The binder covers a patch of a 2Fe-2S ferredoxin-type domain-containing protein where strands and their connecting turn lie beside the end of a helix and the loop that follows it. This surface mixes aliphatic side chains with glutamates and polar amides.

Target sequence: MEKELKNINFTVIENGIQIPITTRHGSYPNLMYLLKEELQLESFGECGGVGRCATCVVKTSGITGNSAVKDRNEPATLSKLGFNEANIRLSCQIYITADLNGAEIKILEI

The starting design is a helical minibinder of 78 residues: HMEMFLQMMGGNLDAQQQNIIRQIRALEAELDQMPPAEALGESPEGRRIRKRREKIERRIARLYLYLYIWYKHRKAAQ

All structures and binding effects described here are computed predictions, and none is an experimental finding.

At the outset, Gln16 and Ile20 on the binder's second helix meet target Gln18 and Ile17, respectively. Its third helix supplies a longer face that includes Arg59, Arg62, Leu65, Tyr66, Ile69, Trp70 and His73. Each mutant is made from, and compared with, the best design so far, called the parent.

Q17D changes a glutamine on the second helix that has no steady contact with the target. Once it is introduced, the predicted interaction strengthens, and this mutant becomes the parent. Asp17 makes no steady contact either, so the effect may be indirect. Nearby, binder Gln16 moves its hydrogen bond to the backbone of target Gln18, and binder Asn19 gains one to the backbone of target Gly16.

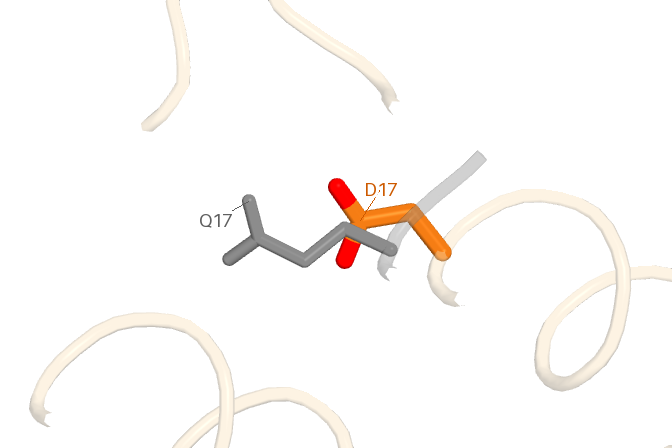
Q17D, with the old side chain gray and the new one orange; target residues, blue in other close-ups, are too distant to be drawn. Each close-up shows one of several predicted models, with close polar atoms joined by dashes; the description keeps to bonds found in a majority of the models.

R58N+Y66M+H73Y alters the third helix. In the parent, Arg58 forms a salt bridge with target Glu42, Tyr66 hydrogen-bonds to target Glu14 while lying against Ile17, Ile19 and Leu39, and His73 rests on target Pro20. Predicted binding after these substitutions is weaker, and the parent stays. Asn58 loses hold of the target, Met66 keeps much of the packing without the hydrogen bond, and Tyr73 still meets the proline. The lost polar contacts may matter, but their shares cannot be separated.

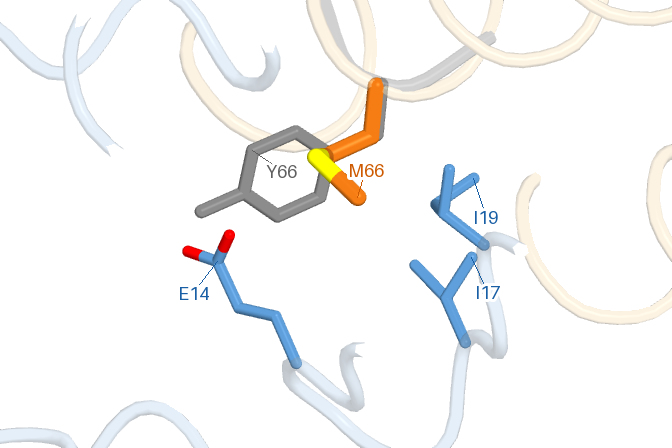
Y66M beside target Glu14, Ile17 and Ile19, with the parent laid onto the mutant's pose.

R62I+Y66F removes the hydroxyl of Tyr66 and replaces Arg62, which pairs with target Glu14 and leans on Gln40 and Leu41. Carrying both substitutions, the binder is predicted to interact far more weakly than the parent. No reliable bound arrangement emerges. Neither new side chain can hydrogen-bond to the target's Glu14, which is a plausible cause.

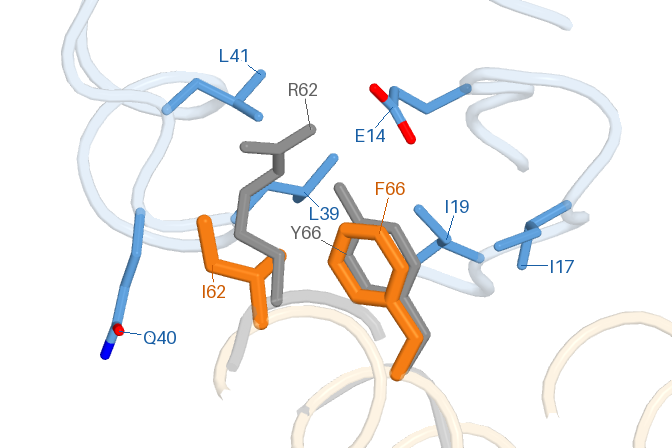
R62I+Y66F with target Glu14, Ile17, Ile19, Leu39, Gln40 and Leu41.

I20L+R58M replaces the isoleucine against target Ile17 and the arginine paired with target Glu42. Once these are introduced, the modelled interaction weakens. Both new side chains keep their packing partners, but the salt bridge goes, as do hydrogen bonds from binder Asn19 and Gln23 to the target backbone. A new salt bridge from binder Arg59 to target Glu14 apparently fails to compensate.

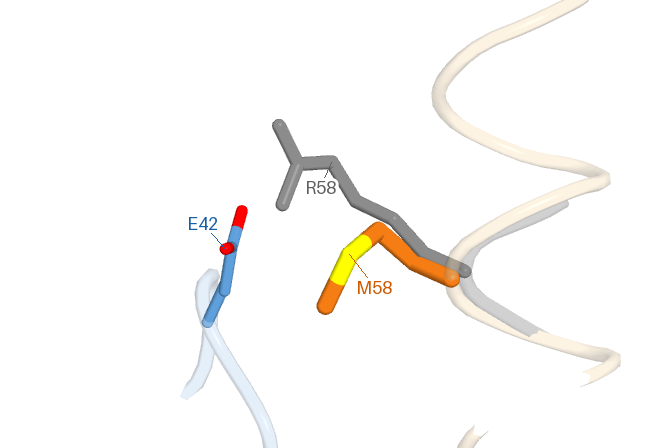
R58M next to target Glu42.

N19L+L27A+D32A falls on the second helix, where Asn19 bonds to the backbone of target Gly16 and the other two residues have no lasting target contact. Binding after these substitutions is predicted to be stronger, and all three are carried forward. Leu19 now lies against target Ile17, and binder Arg62 gains packing with target Leu39. Covering the isoleucine with a nonpolar neighbour is a reasonable explanation, though the helix-favoring alanines may also help.

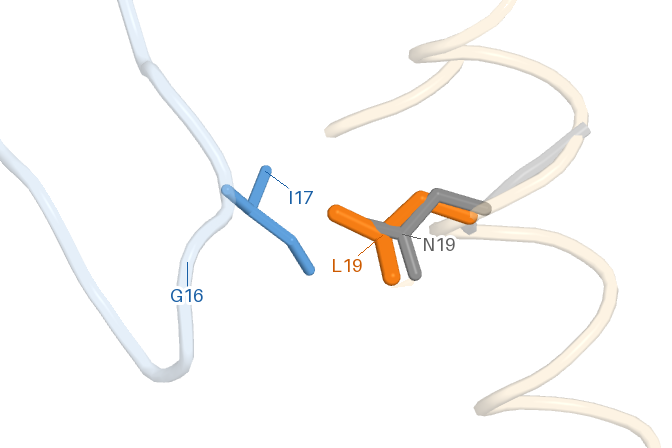
N19L beside target Gly16 and Ile17.

Q16R+R58A+Y66R replaces the residues that bond to the target's Gln18 backbone, Glu42 and Glu14, respectively. Carrying this set, the binder forms a far weaker predicted interaction than the parent and cannot be placed with confidence. Putting a charge among the nonpolar target residues around Tyr66 may be costly, but it is only one of the changes.

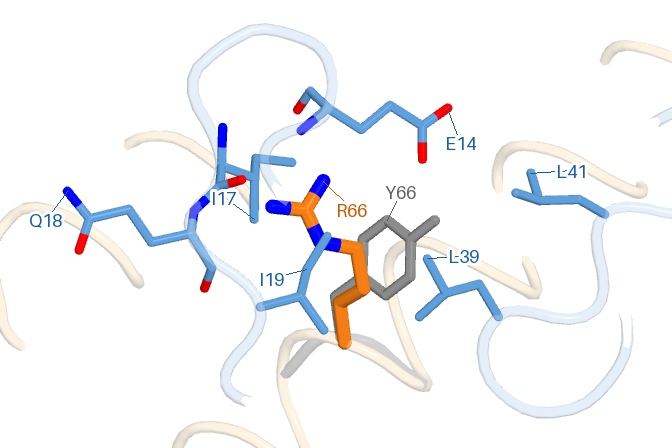
Y66R laid onto the parent's pose, near target Glu14, Ile17, Ile19 and Leu39.

R59Y+R62W+Y66R changes Arg59, which only grazes target Asn15, together with Arg62 and Tyr66, the partners of target Glu14. Once they are introduced, the computed interaction weakens sharply, leaving no trustworthy geometry to inspect. Disruption around that glutamate is a likely contributor, since tryptophan cannot supply the charge of binder Arg62.

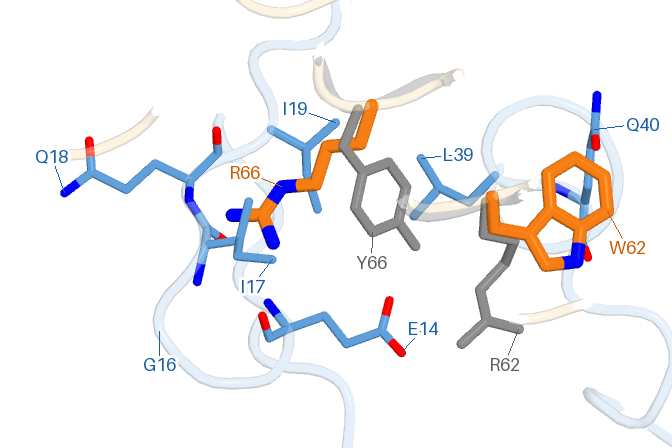
R62W+Y66R laid onto the parent's pose, near target Glu14, Ile17, Ile19, Leu39 and Gln40.

Q16Y+L19R+L65D affects Gln16 at target Gln18, Leu19 at target Ile17, and Leu65 at target Leu39 and Gln40. Expected binding after these substitutions is far weaker, and the binder's position becomes uncertain. Turning two packing leucines into charged residues probably makes this face harder to bury, and the glutamine's backbone bond may be missed too.

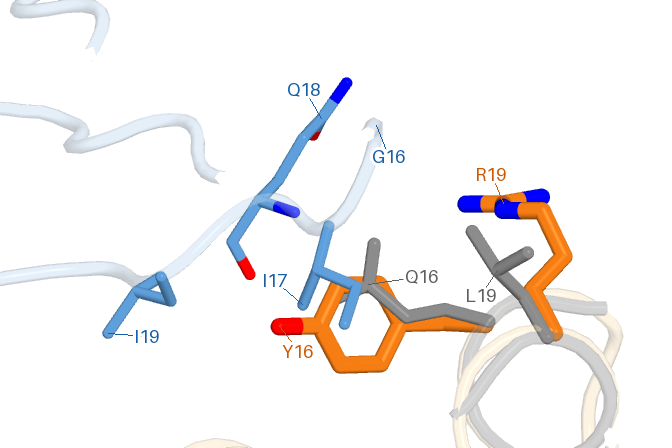
Q16Y+L19R laid onto the parent's pose, along target Gly16 to Ile19.

Y66S+H73M exchanges the tyrosine spanning target Glu14, Ile17, Ile19 and Leu39, and the histidine on target Pro20. With this pair, the binder's modelled interaction is far weaker than the parent's, with no dependable placement. Serine retains a hydroxyl but is probably too short to reach the glutamate or cover the nonpolar patch. The methionine's part is unresolved.

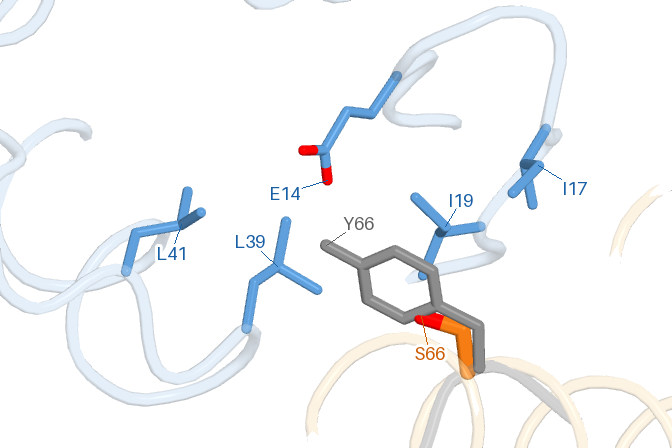
Y66S laid onto the parent's pose, facing target Glu14, Ile17, Ile19 and Leu39.

Y66K changes only the tyrosine that bonds to target Glu14 and covers the adjoining aliphatic residues. Once lysine is introduced, the predicted interaction weakens greatly, and no convincing complex forms. Here the loss belongs to position 66 alone. A positive charge near the glutamate seems a poor replacement for a broad, rigid ring with a polar tip.

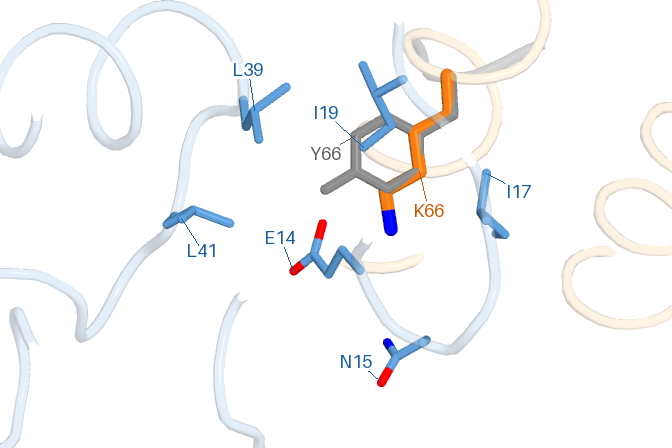
Y66K among target Glu14, Asn15, Ile17, Ile19, Leu39 and Leu41.

H1Q+R58H changes the binder's first residue, which has no steady target contact, and the arginine paired with target Glu42. Computed binding after these substitutions is stronger, making this the new parent. His58 gives up the salt bridge but still touches target Glu42, and it adds packing and a backbone hydrogen bond at target Gln40. That fit probably explains the gain, although Gln1 is not tested separately.

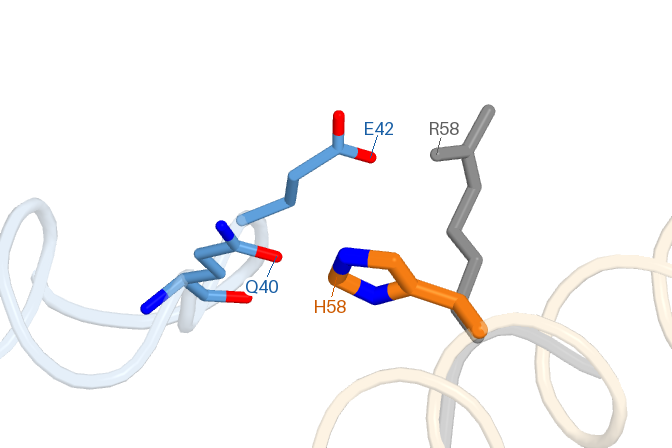
R58H with target Gln40 and Glu42.

Q16V+W70F replaces Gln16, which touches target Ile17 and bonds to the Gln18 backbone, and Trp70, which rests on target Pro20. Carrying both, the binder is expected to interact far more weakly than the parent, and its docking is unresolved. Valine has no side-chain hydrogen bond to offer and phenylalanine has a smaller ring surface, so either could loosen the hold on this strand.

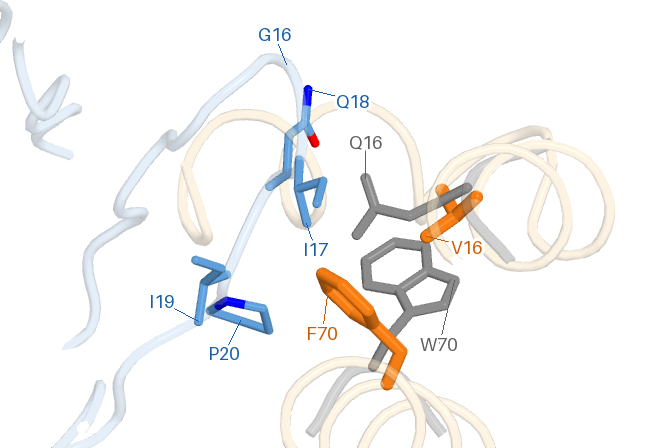
Q16V+W70F laid onto the parent's pose, along target Gly16 to Pro20.

R59W+R74K+K75L changes third-helix residues that have no steady target contact in the current parent. Once they are introduced, the modelled interaction strengthens, and all three are kept. Trp59 lies against target Glu14 and Asn15, and binder Gln23 gains a hydrogen bond to that asparagine. Binder Tyr66 stops packing against the glutamate but still bonds to it. The indole's added coverage is the likeliest reason, though the other substitutions could contribute.

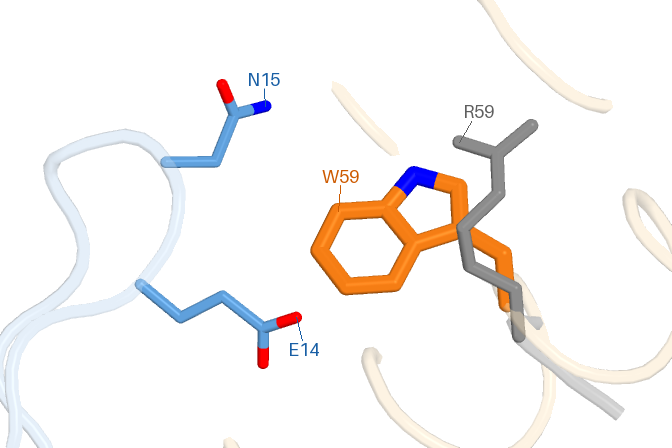
R59W beside target Glu14 and Asn15.

R62K replaces the arginine that pairs with target Glu14, bonds to the Leu39 backbone and lies along Gln40 and Leu41. Predicted binding after this substitution is far weaker. Lys62 keeps both the salt bridge and the backbone bond, but loses the packing. Charge alone therefore seems insufficient, and arginine's longer reach and flat guanidinium group may matter, although the contacts only partly explain so large a drop.

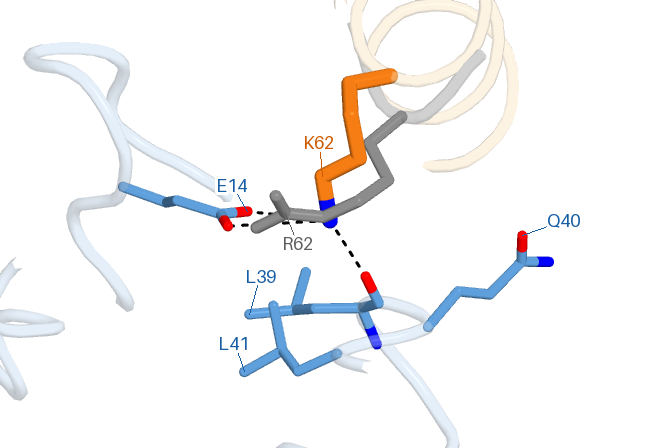
R62K with target Glu14, Leu39, Gln40 and Leu41.

I20M+Y66Q+H73V alters Ile20 on target Ile17, Tyr66 between target Glu14 and the nonpolar patch, and His73 on target Pro20. Carrying these, the binder has a far weaker computed interaction than the parent and no well-defined position. Losing the tyrosine ring could be enough, judging by Y66K, so little can be concluded about the other two substitutions.

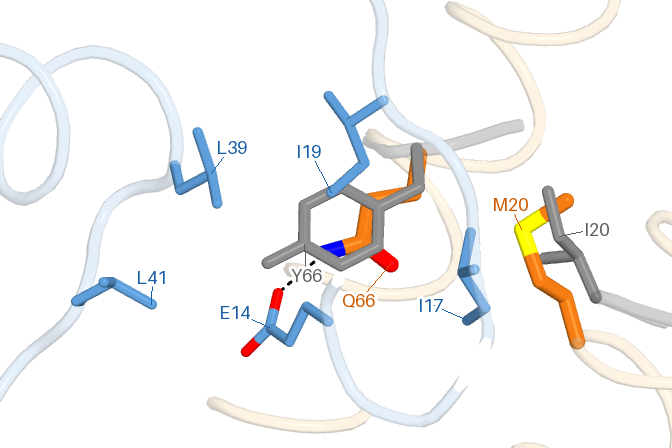
I20M+Y66Q with target Glu14, Ile17, Ile19, Leu39 and Leu41.

H58K+W59R+L65Y replaces His58 at target Gln40 and Glu42, Trp59 at target Glu14 and Asn15, and Leu65 at target Leu39 and Gln40. Once these are introduced, the predicted interaction weakens greatly. Lys58 restores a salt bridge to target Glu42 but loses Gln40, Arg59 finds no steady partner, and Tyr65 only brushes target Glu38 and Gln40. Binder Trp70 also leaves target Pro20. The ion pair apparently cannot repay so much lost packing.

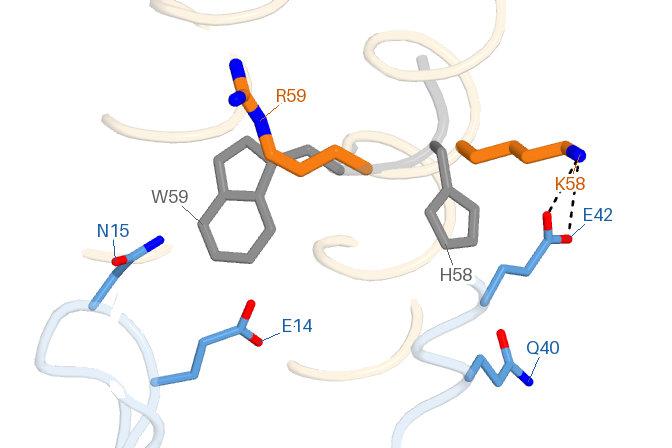
H58K+W59R with target Glu14, Asn15, Gln40 and Glu42.

H58K+L63I+H73I changes the histidine bonded to the target's Gln40 backbone, a leucine that just reaches target Ile17, and the histidine on target Pro20. Modelled binding after these substitutions is far weaker, and the complex is too uncertain to show why. Loss of the backbone bond is one possibility, and poor accommodation of two beta-branched residues in the helix is another.

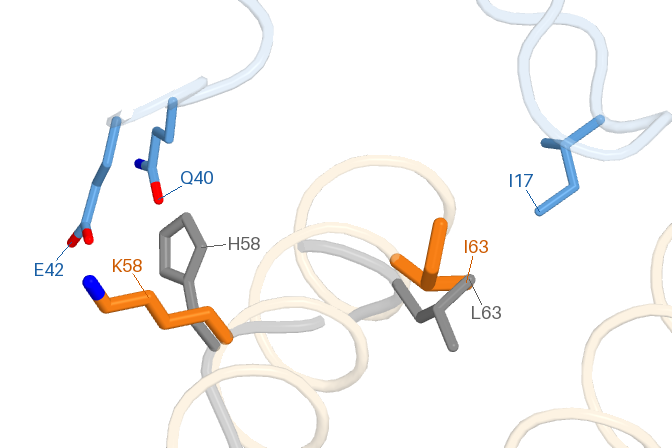
H58K+L63I laid onto the parent's pose, near target Ile17, Gln40 and Glu42.

Y66R, now on its own, replaces the tyrosine that bonds to target Glu14 and covers Ile17, Ile19 and Leu39. Carrying it, the binder forms a predicted interaction far weaker than the parent's. Arg66 touches the same nonpolar residues, pairs with target Glu14 and bonds to the Leu39 backbone. However, binder Arg62 loses its own salt bridge to that glutamate, and binder His58 loses target Gln40. The new arginine appears to compete with an existing partner and unsettle its neighbours.

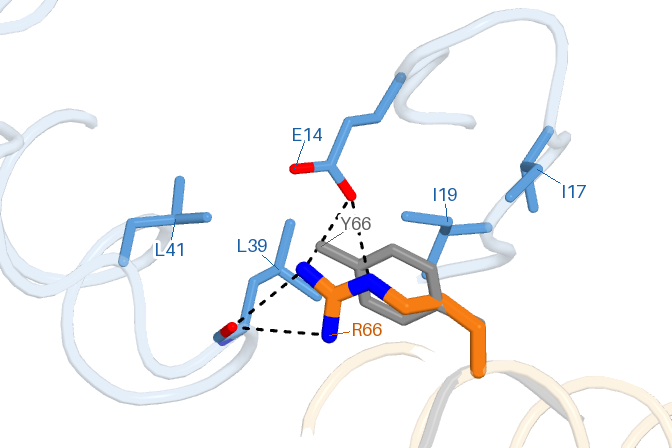
Y66R among target Glu14, Ile17, Ile19, Leu39 and Leu41.

The best design overall carries H1Q+Q17D+N19L+L27A+D32A+R58H+R59W+R74K+K75L. It is predicted to bind far better than the starting design, and its interface is modelled with confidence.

Final sequence: QMEMFLQMMGGNLDAQDQLIIRQIRAAEAELAQMPPAEALGESPEGRRIRKRREKIEHWIARLYLYLYIWYKHKLAAQ

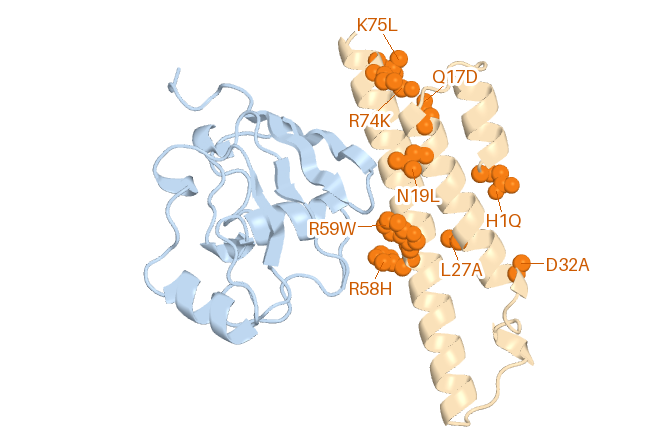
The final complex, with the target pale blue, the binder pale orange and side chains that differ from the start shown as orange spheres.

The predictions favor a binder that engages target Glu14 while covering the nonpolar residues beside it. Binder Arg62 supplies the salt bridge and packs along target Gln40 and Leu41, while binder Tyr66 supplies a hydrogen bond and covers target Ile17, Ile19 and Leu39. These preferences have the firmest support, because single substitutions at either position sharply weaken predicted binding.

Around that centre, the evidence comes from combined substitutions and modelled contacts. On the binder's third helix, it favors histidine at 58 to reach the target's Gln40 backbone, tryptophan at 59 over target Glu14 and Asn15, and leucine at 65 against target Leu39, with binder Ile69, Trp70 and His73 gathered around target Pro20. On the second helix, it favors aliphatic side chains at 19 and 20 against target Ile17, flanked by glutamines at 16 and 23 that bond to the target backbone.

The predictions argue against lysine at 62, against giving up the tyrosine at 66, and, less directly, against charged residues in place of the leucines at 19 and 65. Although the site is acidic, they do not favor trading close packing and backbone hydrogen bonds for extra positive charge.